The target is a DUF2442 domain-containing protein from Leptolyngbyaceae.

Target sequence: MTLATQIASDIEQGVEPVEARYLPESRELEIRFNTGACYRWPVDSLQMQEKTADGWLDVSAPANEQLTNVRLWPHKEVVEFADIEQCFEVSALMRGQLGSKRWMQKLLS

Starting binder sequence: SIEEKLRKVLDKAKKEGLTSQQALQEFKRLVKKNPGFQNLGGDELNEIKEFFAESDNDEFERPKKAFLDLLLQ

Backbone model:
């Protein structure tokens, strides 16, 4: 491992989310990082699913009141809309993965 | 038992091809249904760690780690 690779690895290891919240006026999930960077995703573009007797079904647009309680799990890899128990991996959101491959294809069409 | 319930979730995840997101939500539902997960002792947490290491499905390593972190908080 070269010195340059070691320095880059150390920098990546220090970057993490510090706050997540729901923005009801724009219907966005916002995550702020310890670098000061903020990222936002439209909640209606996030694939939300619930388990039913018929299998996993997509959830229709949740109301603002259902989205207000946002939390980051310990070690900050998961963000959750706690009232509706919808979980997203922060690393996946950062890569632009907002749902399954099929869901992403629907968003692009 | 706790291990048996976790095995059911992992088996379902593998058999049904659940996404990482769906597996996380199943683990969270399991905790909601079983308050005993909130007061696990060190021996029980080690059993869960050993069970996760023994399961033959590497596909869910991120959800398994995130779930362990949630239990340890």
């Amino acid at each position: 491992m070269t010195l340059a690779t070691q320095i880059a690895s150390d920098i990546e290891q220090g970057v993490e989310p510090v706050e997540a919240r729901y923005l009801p006026e724009s219907r966005e999930l916002e995550i702020r990082f310890n670098t000061g960077a903020c990222y936002r995703w439209p909640v209606d573009s996030l694939q939300m699913q619930e388990k039913t007797a018929d299998g996993w079904l997509d959830v229709s647009a949740p109301a603002n009141e259902q989205l207000t309680n946002v939390r980051l799990w310990p070690h900050k890899e998961v963000v959750e809309f706690a009232d509706i128990e919808q979980c997203f991996e922060v690393s996946a959101l950062m890569r632009g993965q907002l749902g399954s491959k099929r869901w992403m294809q629907k968003l692009l069409s | 038992s706790i291990e048996e319930k976790l095995r059911k979730v992992l088996d379902k995840a593998k058999k049904e091809g659940l996404t990482s997101q769906q597996a996380l939500q199943e683990f969270k539902r399991l905790v909601k249904k079983n308050p005993g997960f909130q007061n696990l002792g060190g021996d029980e947490l080690n059993e869960i760690k050993e069970f996760f290491a023994e399961s033959d499905n590497d596909e869910f390593e991120r959800p398994k780690k995130a779930f362990l972190d949630l239990l340890l908080q």

Every structure and outcome here comes from computational prediction, and no binding has been measured.

What does Q25D do to the binder's second helix, where Gln25 hydrogen-bonds to the backbone of target Gln49 and Cys87 and packs against Gln86 and Cys87? Predicted binding is much weaker, and no reliable pose emerges. Aspartate is shorter and cannot donate hydrogen bonds, so it probably fails to bridge these target strands.

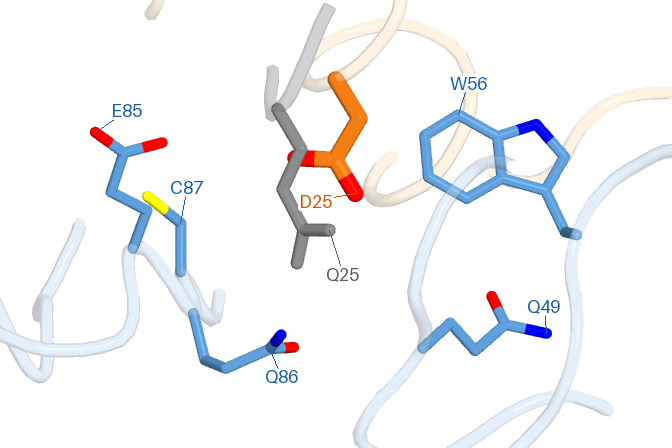
Q25D near target Gln49, Gln86 and Cys87, with the old side chain gray, the new one orange and target residues blue. Here and below, any dashes link polar atoms that lie close in one sampled model; some don't hold up in repeat predictions, and the text doesn't count them.

On the same helix, Leu24 rests against target Trp73, Val78 and Cys87; how does L24F compare? It gives far weaker predicted binding and an uncertain placement. The ring stays hydrophobic but may be too bulky for the space leucine fills.

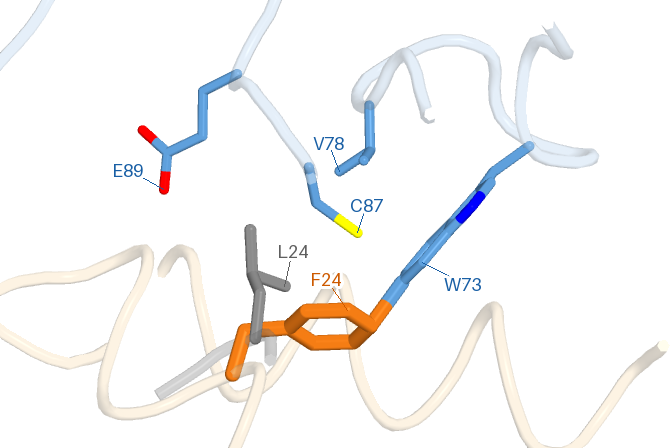
L24F beside target Trp73, Val78, Cys87 and Glu89.

Val31, farther along that helix, has no lasting contact with the target, so what follows from V31F? Predicted binding is stronger, and this design becomes the current lead. Phe31 also stays off the target, but binder Lys28 now packs against target Trp73 and Glu80. The larger residue may act indirectly by adjusting the binder's own packing.

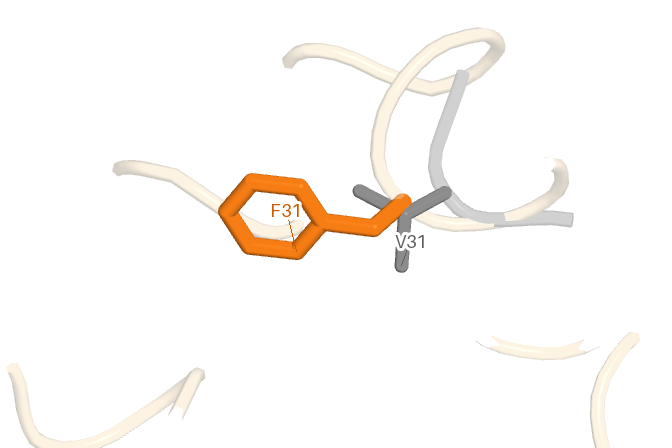
V31F, with no target residue near enough to draw.

How does the current lead respond to L70A, a swap in the fourth helix where Leu70 lies against target Trp73 and Pro74? Predicted binding becomes much weaker. Ala70 reaches Trp73 but not Pro74, binder Ala66 leaves Trp73, and Gln25 loses its bond to target Cys87. Despite a new backbone hydrogen bond between binder Asp69 and target His75, a methyl group seems too small to support this patch.

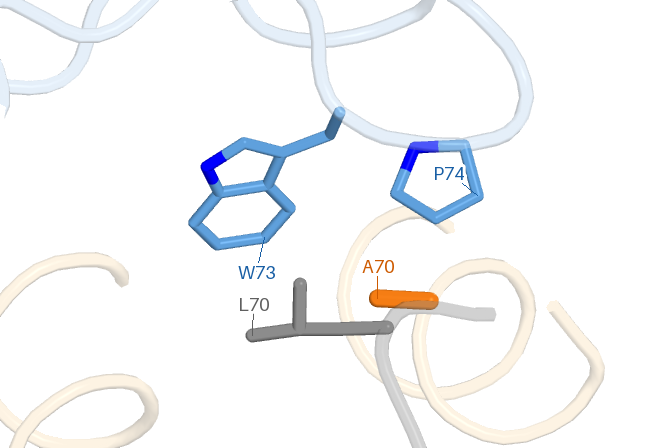
L70A beside target Trp73 and Pro74.

What about F31V/K64M, which restores valine and alters the fourth helix at positions that make no steady target contact? The pair is predicted to bind far more weakly, with no trustworthy pose. The starting binder had a defined interface with Val31, so Met64 probably contributes, although the contacts do not show how.

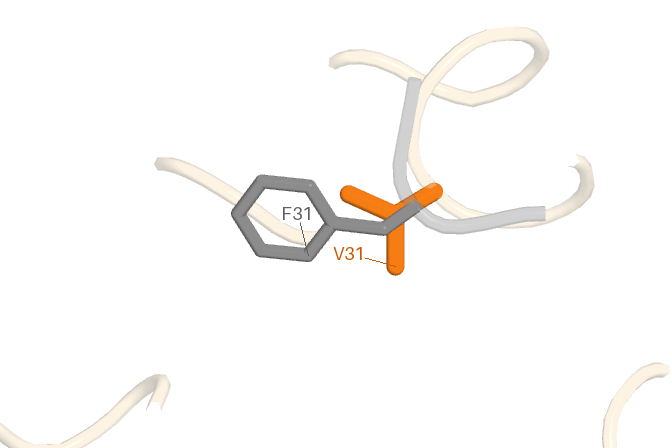
F31V, overlaid on the earlier design's pose, with no target residue within drawing range.

In the second helix, Gln21 hydrogen-bonds to the backbone of target Gln47 and leans on Phe88; what is the effect of Q21R? Much weaker predicted binding results, and the binder cannot be placed with confidence. Arginine can donate hydrogen bonds, but its length and charge may not suit this site.

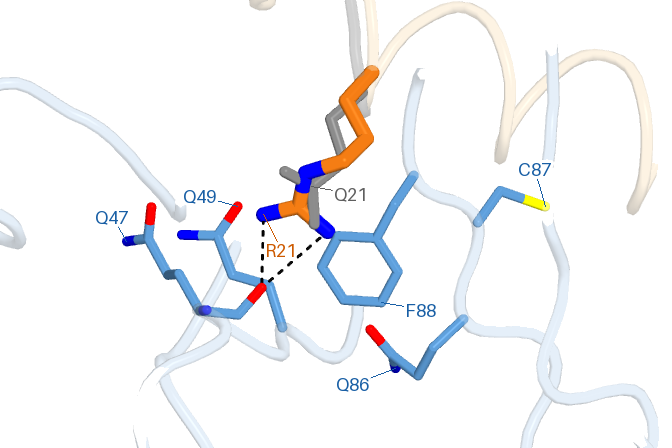
Q21R near target Gln47 and Phe88.

Where does D56R leave the design, given that the binder's loop residue Asp56 has no regular target partner? Predicted binding is essentially unchanged, and the current lead stays. Arg56 finds no partner either, which likely explains why reversing the charge matters so little.

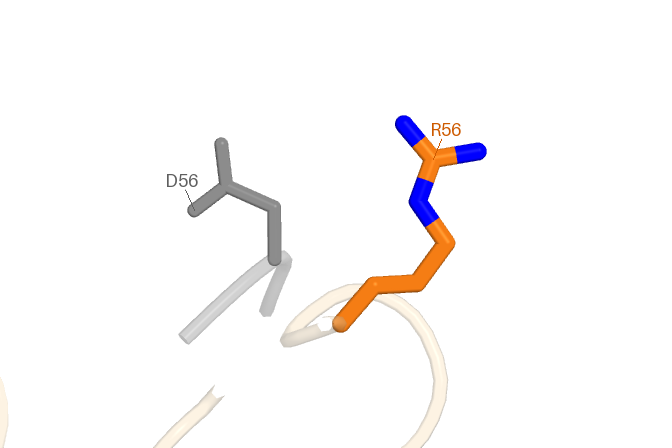
D56R, with no target residue close enough to show.

Lys28, in the second helix, packs against target Trp73 and Glu80, forms a salt bridge with Glu80 and sits near positively charged Arg71; what comes of K28G? This design is predicted to bind more strongly and takes over as the current lead. Gly28 only grazes Trp73, while binder Lys32 gains a hydrogen bond to the backbone of target Ala82. Relief from repulsion or crowding may outweigh the lost salt bridge.

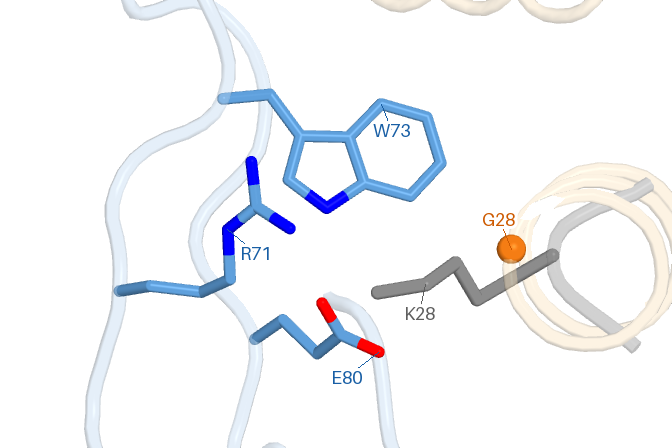
K28G near target Arg71, Trp73 and Glu80.

What happens with L18Y, in the binder loop where Leu18 packs against target Trp56? Predicted binding is stronger, making this the current lead. Tyr18 keeps the Trp56 contact and adds a hydrogen bond to target Lys51. An aromatic ring with a polar tip plausibly suits a tryptophan next to a lysine.

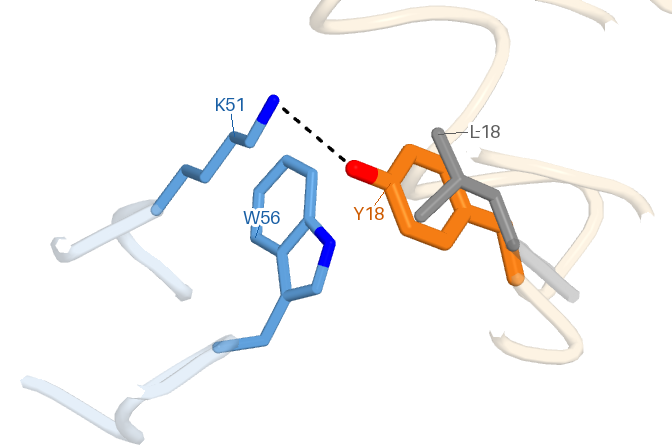
L18Y beside target Lys51 and Trp56.

Ala66, in the fourth helix, sits against target Trp73; how does A66E fare? Its predicted binding is far weaker. Glu66 makes no steady target contact, and binder Arg62 loses its hydrogen bond to target Ser91. A larger, charged side chain probably fits poorly where a methyl group met the tryptophan ring.

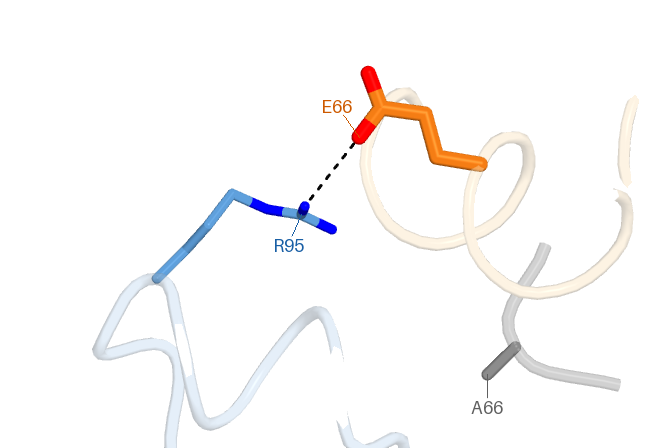
A66E near target Arg95, with the old binder overlaid on the new pose.

Its neighbor Phe67 only brushes target Trp73, so what does F67E change? Predicted binding is much weaker. Glu67 has no steady target partner and the pose moves: binder Phe27, Phe37 and Leu40 now meet Trp73, while Ser20 and Arg29 lose their links to target Glu89 and Glu85, respectively. Phe67 may mainly support the binder's core, where a charge would be disruptive.

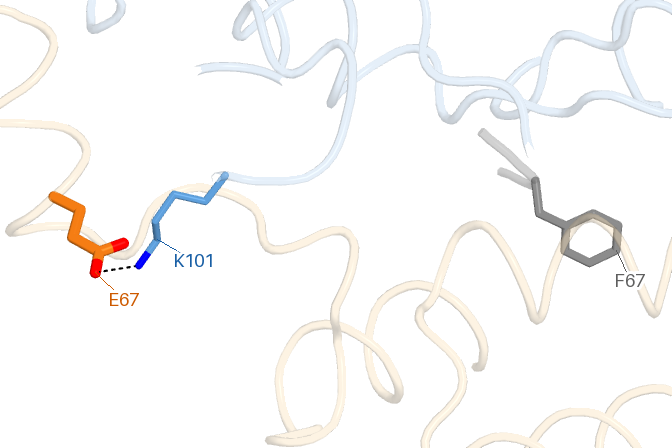
F67E near target Lys101, with the old binder superimposed on the new pose.

What does Q25R make of the site where Gln25 bonds to the backbone of target Gln49 and Cys87 and packs against Gln86 and Cys87? The design has weaker predicted binding. Arg25 keeps the Gln49 bond, adds one to the backbone of Glu85, pairs with Glu50 and touches Trp56 and Glu85, but gives up Gln86 and Cys87. Taken with the aspartate result, this suggests that glutamine's length and neutral amide fit particularly well.

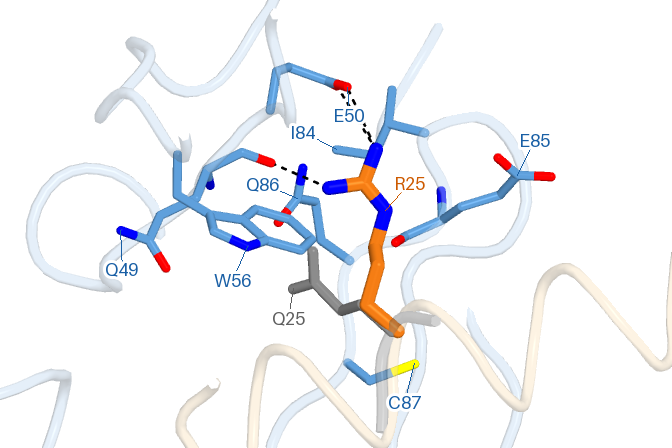
Q25R among target Gln49, Glu50, Trp56, Glu85, Gln86 and Cys87.

On the fourth helix, Arg62 forms salt bridges with target Glu77 and Glu89 and hydrogen-bonds to Ser91; how does R62Y turn out? The prediction is for much weaker binding. Tyr62 holds no steady contact, and the binder shifts, taking Leu24 off target Trp73 and Val78. Positive charge at this acidic patch likely helps set the binder's orientation.

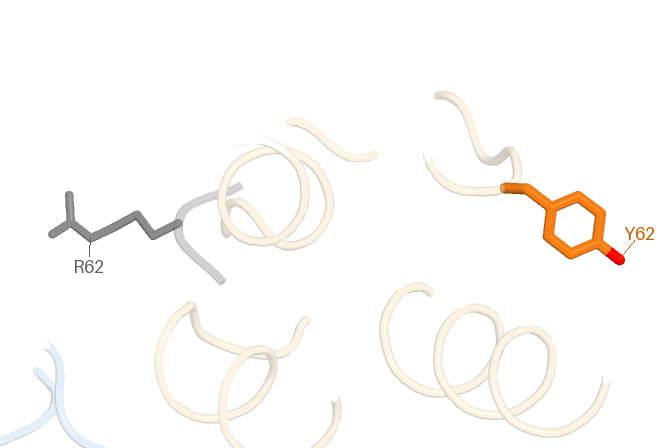
R62Y, with the old binder overlaid on the new pose and no target residue in drawing range.

What does Q21F bring, replacing the glutamine that bonds to the backbone of target Gln47 and packs against Phe88? Predicted binding is far weaker, with no dependable pose. Phenylalanine could in principle pack against Phe88, but its ring cannot supply that hydrogen bond. Like arginine, it may also be too large here.

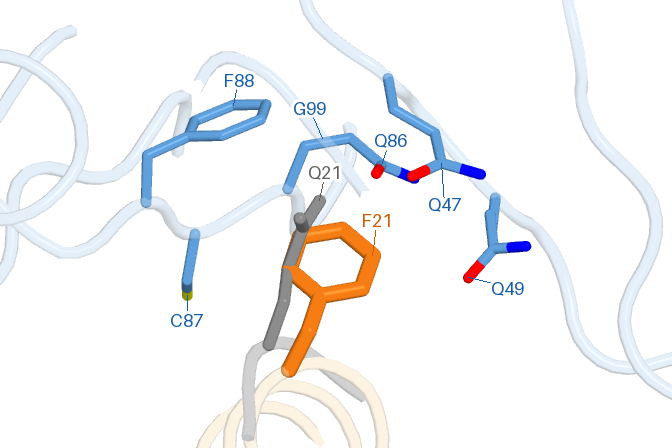
Q21F near target Gln47 and Phe88.

Neither Gln38, in a binder loop, nor Glu44, in the third helix, steadily touches the target; what is the result of Q38K/E44Q? Together the swaps give stronger predicted binding and become the current lead. Neither new residue gains a partner, binder Arg62 loses target Glu77 and Ser91, and binder Lys32 stops packing against target Glu85, so contacts do not explain the gain. A more positive binder might suit the target's acidic residues, but neither swap can be credited alone.

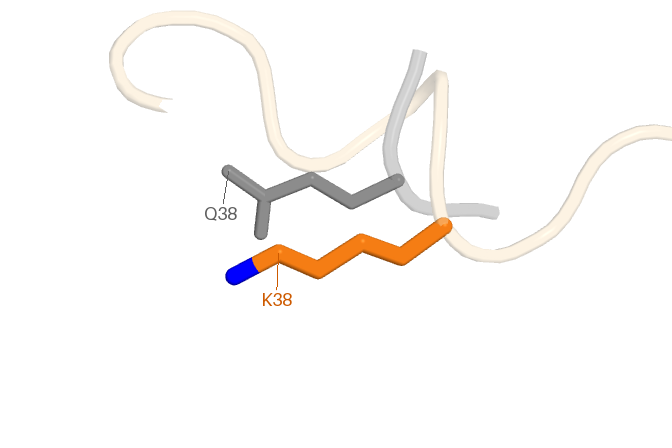
Q38K, with no target residue near enough to appear.

How does L40P/F67R play out, when the binder's Leu40, in a loop, and Phe67 now have no steady target contact? Predicted binding is much weaker. The pose moves, Pro40 just skims target His75, and Arg67 finds no partner. Binder Ser20, Gln25 and Ala66 lose their links to target Glu89, Cys87 and Trp73, respectively. Charge at position 67 may again upset the core, though proline could also distort the loop.

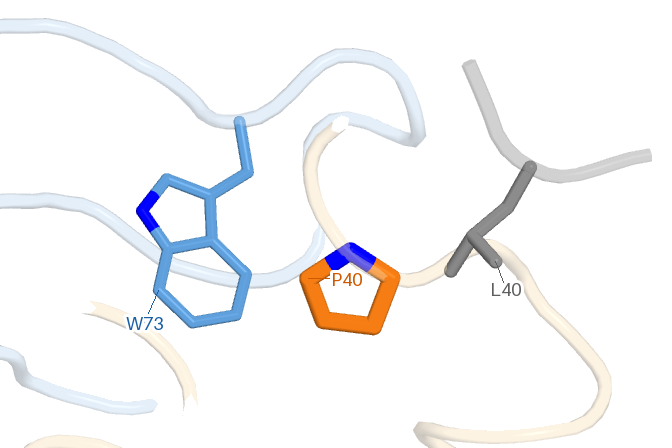
L40P near target Trp73, with the old binder laid over the new pose.

The best design overall carries L18Y/K28G/V31F/Q38K/E44Q. It has a confidently modelled interface and much stronger predicted binding than the starting binder.

Final binder sequence: SIEEKLRKVLDKAKKEGYTSQQALQEFGRLFKKNPGFKNLGGDQLNEIKEFFAESDNDEFERPKKAFLDLLLQ

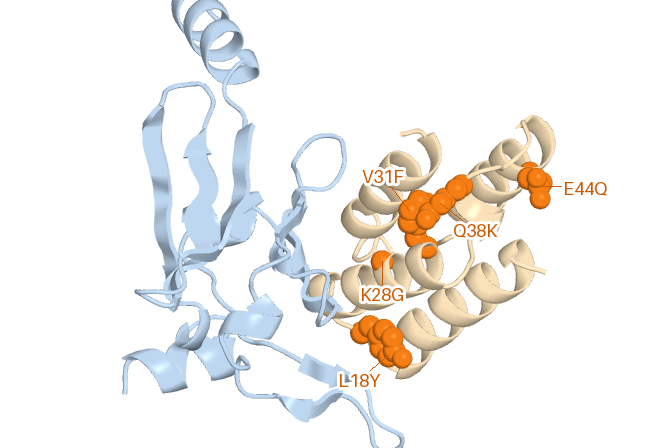
The final complex, with the target pale blue, the binder pale orange and side chains that differ from the start shown as orange spheres.

For this target, the predictions favor glutamines at binder positions 21 and 25, whose amides reach the target's backbone at Gln47, Gln49 and Cys87. Around target Trp73, they favor closely fitted nonpolar residues: leucine at 24 and 70 and alanine at 66. Tyrosine at 18 suits target Trp56, though its bond to Lys51 does not persist in the final model, and glycine is preferred over lysine at 28, near target Arg71.

Arginine at 62 is favored opposite target Glu89. Binder Ser20 also bonds to Glu89, and Arg29 and Lys32 pair with target Glu85, although those positions were not varied. Away from the interface, the predictions favor Phe31 and the Lys38/Gln44 pair. They argue against replacing either backbone-binding glutamine, enlarging Leu24, shrinking Leu70, removing the charge at 62, or introducing charge at 66 or 67.